The target is a calcium-binding protein from Ancylobacter sonchi, or possibly one domain of it. The site spans a tyrosine-rich face of β-strands, the C-terminal strand, and nearby loops and helical turns.

Target sequence: GAGGSDSLYGHDGSDRLFGENGNDYMTGGKGTDAYYGGAGYDYAILEQGSGVDYFVDWNVTRDRVVFDSDIFTSIGAVLTAAFQNGTDVVIWDGHDGIVLQNAKLADLTPSNFLFV

Starting minibinder, 69 residues: MRVFAFRAKVTDGREIDRAVRRFERALRRDGRGASSRYVEVETTGLTRAEKRELAEQLLRVLREFERAA

Modelled complex:
């Protein structure tokens, strides 16, 4: 229903995941995936082997990224790898990661990330 | 500014429910007033699906806590 939280899975291939309303849990899977969280508090879940994904409508006050601990194990590792690329923040380990579009590196906090 | 940090080790899928309940209790006890809420769980031995389930459950607990705050 409206306002409900949804789990979205892209599987293999390049996918666009649209969370719309509600708090959404988005896993793109393998390939280059784009996450559109929409309204609410939205979460991108990156598994090992996910490649480089894009959080298109990133909102630093509401949204979070979950990294498989095989990608990054801690906030320290994320902040060491992260860099500002123009209007976007890039976080990747050379294989897997995510681009937070229209984000500022200085605005990111430990609350934006979980490691599982 | 205070950071609430939760760290745990979950190496068997049967431990997921307990770990999530432990996180929820820790949030209730210590999470209010924190400017950031940080979670780091070691999951060596869990399958990809189990890691995803754990992540989603932790996030749902966290979201509910923050909604009530």

All structures and binding effects described here are computed, not measured. Each mutant is made from, and compared with, the parent sequence, meaning the best design so far.

## Mutant 1: S36Y

Problem: Would S36Y bind the target more weakly than the parent sequence, or more strongly?

Solution: More strongly, by prediction, and the edit is kept. On the binder's second strand, serine only grazes target T109, P110 and S111. Tyrosine rests against them, probably because its broad ring covers surface that serine cannot reach.

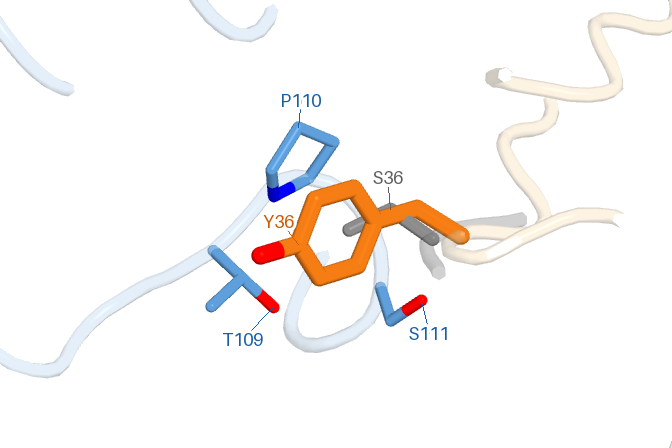
S36Y beside target T109, P110 and S111, with the old side chain gray, the new one orange and target residues blue. In every panel, a dashed line is a polar contact in that particular model; the text follows the consensus of the predictions, so the two can differ.

## Mutant 2: R37L+E56I

Problem: Does R37L+E56I bind less or more avidly than the parent sequence?

Solution: More avidly, as modelled, and both edits carry forward. Binder position 37 keeps its backbone hydrogen bonds to target R64 and S111. On the second helix, I56 gives up glutamate's hydrogen bond to target S7, stays against Y25 and reaches I45. Binder L62 also gains target L114. Added nonpolar contact may explain the gain, but neither edit is tested alone.

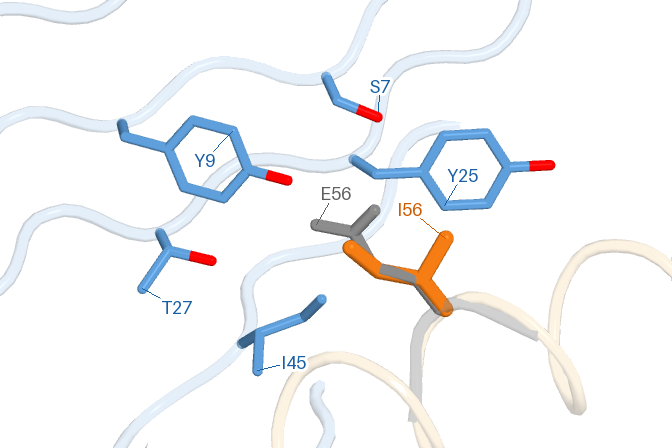
E56I with target S7, Y25 and I45.

## Mutant 3: L59K

Problem: How would you characterise the impact of L59K on the bound state?

Solution: It is predicted to be greatly destabilised, so leucine stays. From the second helix, L59 nestles among target Y25, Y43, I45, V66 and L114. The mutant cannot be placed reliably, but burying a charge in this hydrophobic pocket is plausibly costly.

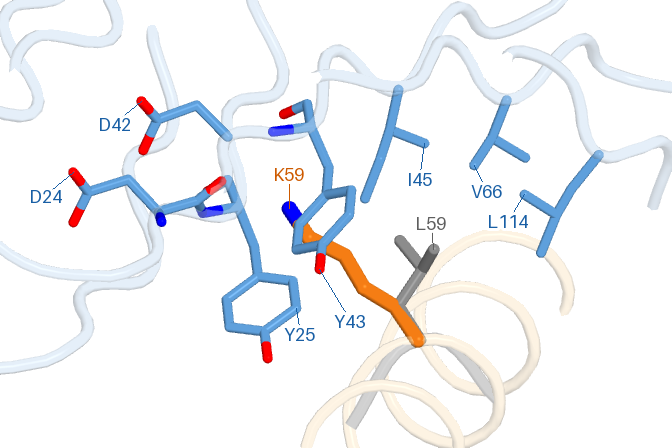
L59K, overlaid on the parent's pose, with target Y25, Y43, I45, V66 and L114.

## Mutant 4: V61A

Problem: How does V61A stack up against the parent sequence on binding?

Solution: Roughly level in the prediction, and the edit is not kept. Neither side chain at this second-helix position makes lasting contact with the target, so trimming it probably costs little.

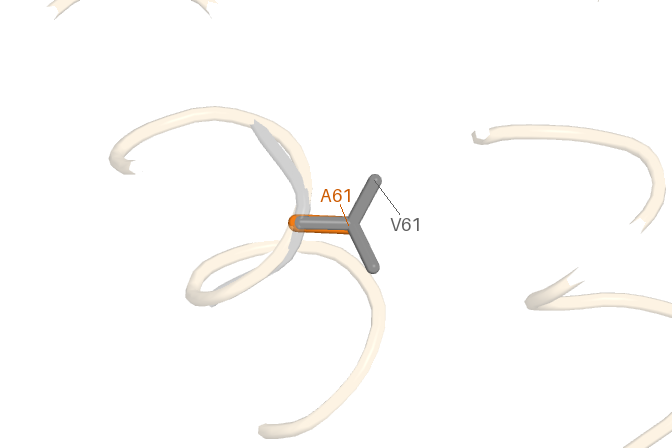
V61A, with no target residue close enough to draw.

## Mutant 5: T44R

Problem: Would T44R make binding weaker or stronger?

Solution: Probably neither; predicted binding is roughly equal, and the parent sequence stands. In this binder loop, neither threonine nor the longer, charged arginine finds a steady partner on the target.

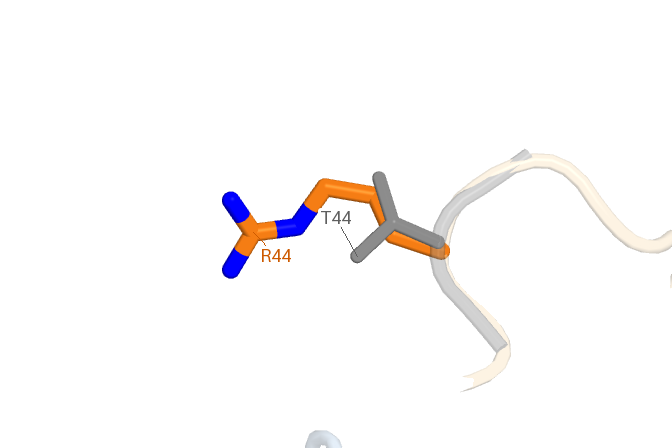
T44R, with no target residue near enough to show.

## Mutant 6: E40Q+E66P

Problem: Can you tell whether E40Q+E66P binds less or more avidly than the parent sequence?

Solution: Far less avidly, by prediction, and both edits are dropped. In the parent, second-strand E40 lies against target S74 and F115, while binder E66 forms a salt bridge with target R64. Proline cannot form that bridge and may disrupt the second helix. However, the mutant's placement is uncertain, and this pair cannot separate the edits' effects.

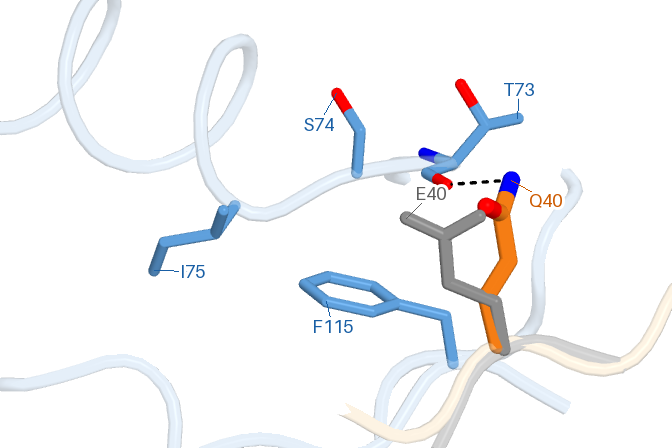
E40Q with target T73, S74, I75 and F115.

## Mutant 7: E40Q

Problem: What does E40Q alone do to the bound state?

Solution: It greatly destabilises the modelled complex, so E40 stays. Glutamine hydrogen-bonds to the backbone of target T73 instead of lying against S74 and F115. Binder L37 loses its bond to target R64, and binder Y38 and L62 lose target P110 and L114, respectively. Replacing the carboxylate with a neutral amide seems to unsettle the wider interface, even without the proline.

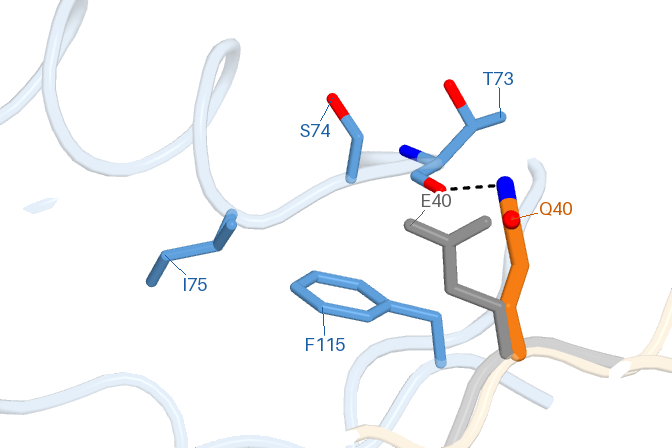
E40Q beside target T73, S74, I75 and F115.

## Mutant 8: A5E+R63E

Problem: Where does A5E+R63E stand against the parent sequence?

Solution: Behind it in predicted binding, and neither edit is kept. First-strand position 5 has no steady target contact either way. On the second helix, E63 gains hydrogen bonds to target S5, N23 and Y25 but loses arginine's contact with Y41. Binder L37, E40 and R52 also lose contacts. The new bonds may not repay these losses, though A5E could contribute.

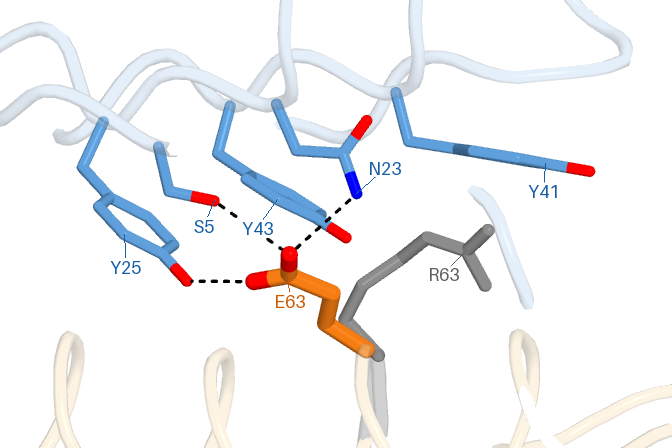
R63E with target S5, N23, Y25 and Y41.

## Mutant 9: L59V

Problem: Would L59V bind more weakly or more strongly than the parent sequence?

Solution: Much more weakly, as computed, so it is discarded. Valine still meets target Y25 and Y43 but loses I45, V66 and L114, and binder L37, E40 and R52 shed contacts. Although hydrophobic, valine appears too short to fill the pocket.

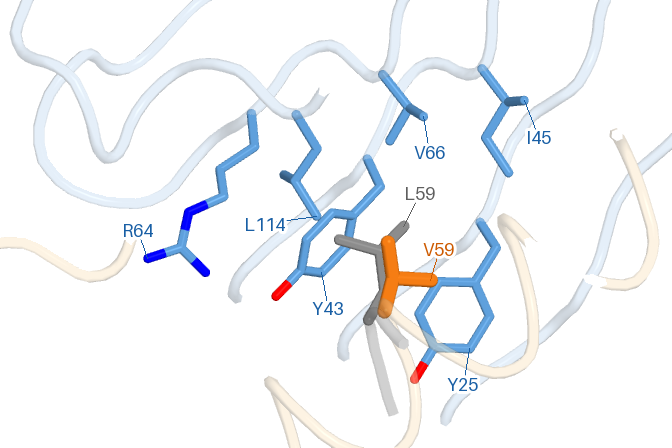
L59V with target Y25, Y43, I45, V66 and L114.

## Mutant 10: F23T

Problem: Is F23T a less or more avid binder than the parent sequence?

Solution: More avid, by prediction, and it becomes the parent sequence. Neither residue at this first-helix position steadily touches the target. Elsewhere, binder V3, A55 and L58 gain target P110, V66 and L114, respectively, while binder A55, L62 and R63 lose target I45, L114 and N23. The binder may settle differently, but these contacts do not clearly explain the gain.

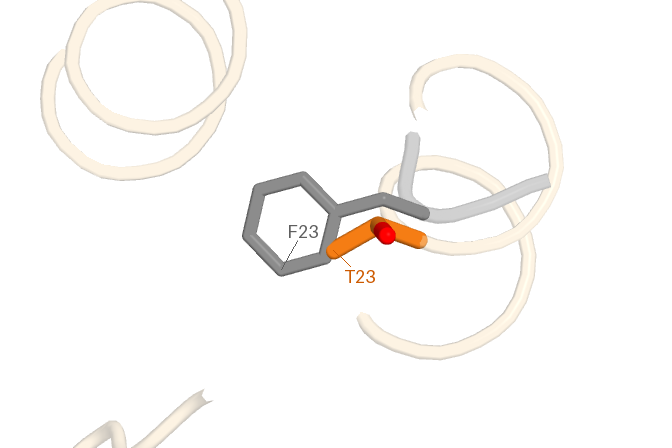
F23T, with no target residue close enough to draw.

## Mutant 11: L59F

Problem: How does L59F affect the bound state?

Solution: The prediction is a large destabilisation, and leucine remains. Phenylalanine keeps most of the pocket contacts but loses target I45. Binder L37, R52 and R60 also lose target R64, T27 and Y25, respectively. The rigid ring may be too bulky to let the helix sit closely.

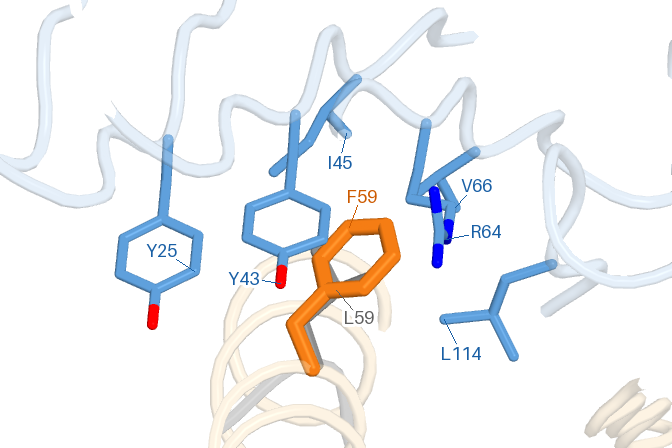
L59F with target Y25, Y43, I45, R64, V66 and L114.

## Mutant 12: V39I

Problem: How does V39I compare with the parent sequence on binding?

Solution: Roughly level, as modelled, so valine stays. Both residues touch target L114 and pair backbone to backbone with F115, and binder A55 regains target I45. This second-strand position seems to accommodate the extra carbon without profiting from it.

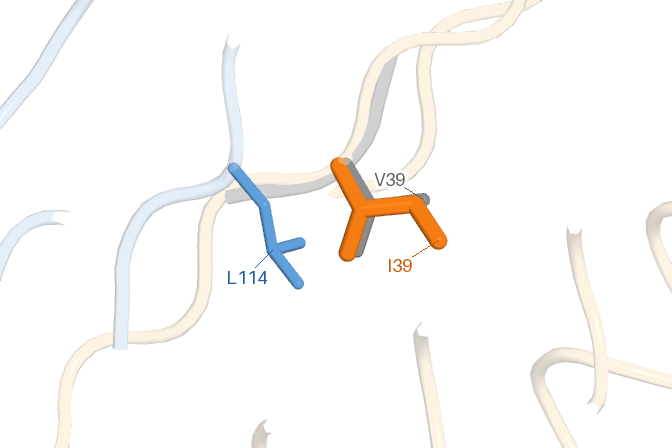
V39I beside target L114.

## Mutant 13: E40D+L62M

Problem: Would E40D+L62M weaken or strengthen binding?

Solution: It is expected to weaken it greatly, and neither edit is kept. Where E40 rests on target S74 and F115, aspartate only brushes T73 and F115. Where second-helix L62 leans on target R64, methionine merely skims R64 and L114. Aspartate keeps the charge but may lack the reach, although either edit could be responsible.

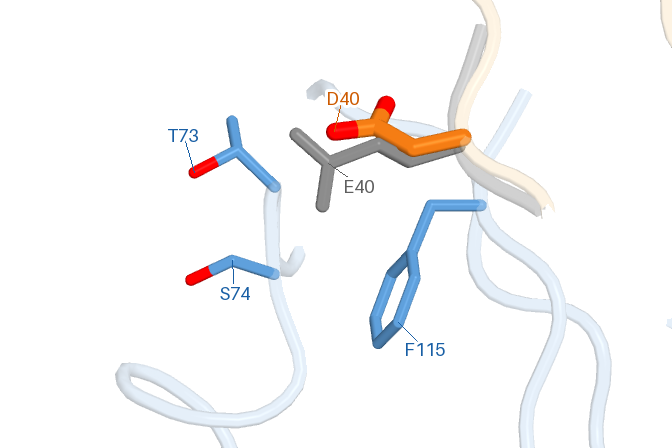
E40D with target T73, S74 and F115.

## Mutant 14: Y36N+Y38W

Problem: Does Y36N+Y38W hold the target less or more avidly than the parent sequence?

Solution: Far less avidly in the prediction, so both tyrosines stay. Binder N36 hydrogen-bonds to target T109 and still touches P110, but loses S111. Binder W38 keeps target I75 and P110, yet loses F115 and the hydrogen bond to the I75 backbone. Binder V3 also leaves target P110. Tyrosine's ring and hydroxyl may fit here better, but the edits' shares are unknown.

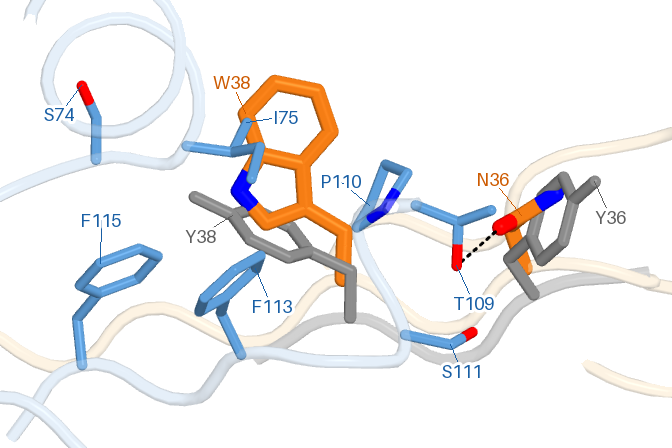
Y36N+Y38W with target I75, T109, P110, S111 and F115.

## Mutant 15: Y38P

Problem: What is the impact of Y38P on the bound state?

Solution: The computed complex is greatly destabilised, and the edit is dropped. Proline loses target I75 and F115 and scarcely reaches P110, while binder V3, Y36 and L37 also lose contacts. Besides removing the aromatic ring, proline lacks a backbone NH and probably distorts the strand.

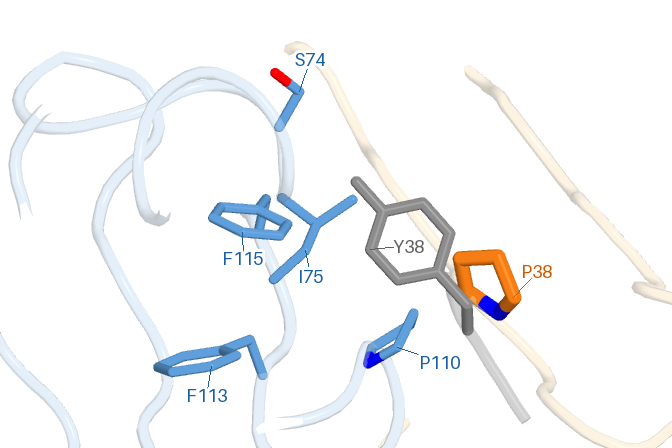
Y38P with target I75, P110 and F115.

## Mutant 16: Y36L+V41T

Problem: How does Y36L+V41T stack up against the parent sequence?

Solution: Behind it in predicted binding, so the parent stands. Binder L36 keeps target T109 and P110 but loses S111, and binder V3 loses target P110. Second-strand T41 keeps its backbone pairing with target F115 and adds a hydrogen bond to that backbone. Binder T43 and K51 gain target S69 and V116, respectively. Losing the ring may outweigh these additions, though neither edit is isolated.

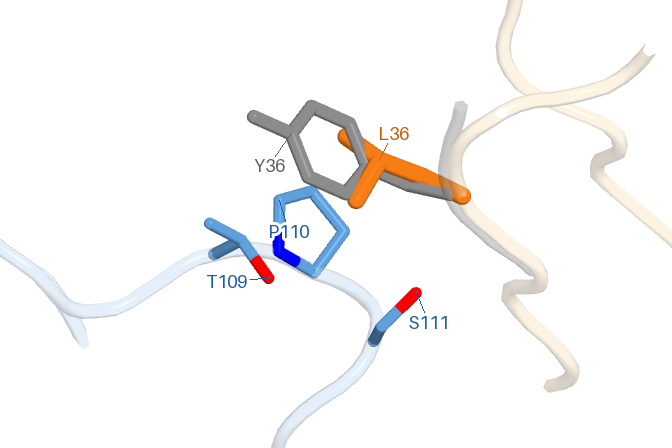
Y36L with target T109, P110 and S111.

## What the target wants

The best design is mutant 10, which carries F23T+S36Y+R37L+E56I. It is predicted to bind far better than the start, with a confidently modelled interface.

Final sequence: MRVFAFRAKVTDGREIDRAVRRTERALRRDGRGASYLYVEVETTGLTRAEKRELAIQLLRVLREFERAA

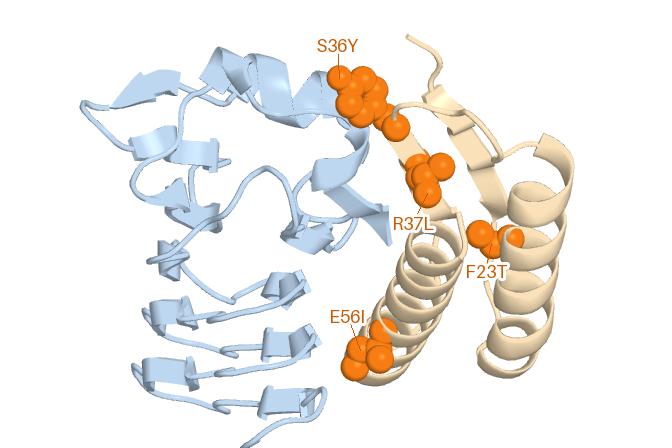
The final complex, with the target pale blue, the binder pale orange and side chains that differ from the start as orange spheres.

The predictions favor a binder strand that pairs with target F115 through the backbones of binder V39 and V41, with isoleucine tolerated at 39. Along it, they favor tyrosine at 36 over target T109 to S111, tyrosine at 38 bonded to the target I75 backbone, and glutamate at 40 against target S74 and F115.

On the binder's second helix, they favor leucine at 59 in the hydrophobic pocket, with nonpolar neighbours such as A55 and I56. Charged residues flank this patch: binder R48 and R52 pair with target E47, binder K51 with target D68 and D70, and binder E66 with target R64. Away from the interface, threonine is preferred to phenylalanine at binder position 23.

The predictions argue against a charged, shorter or bulkier residue at binder position 59, glutamine at 40 and proline at 38. They also discourage trading close packing for new hydrogen bonds.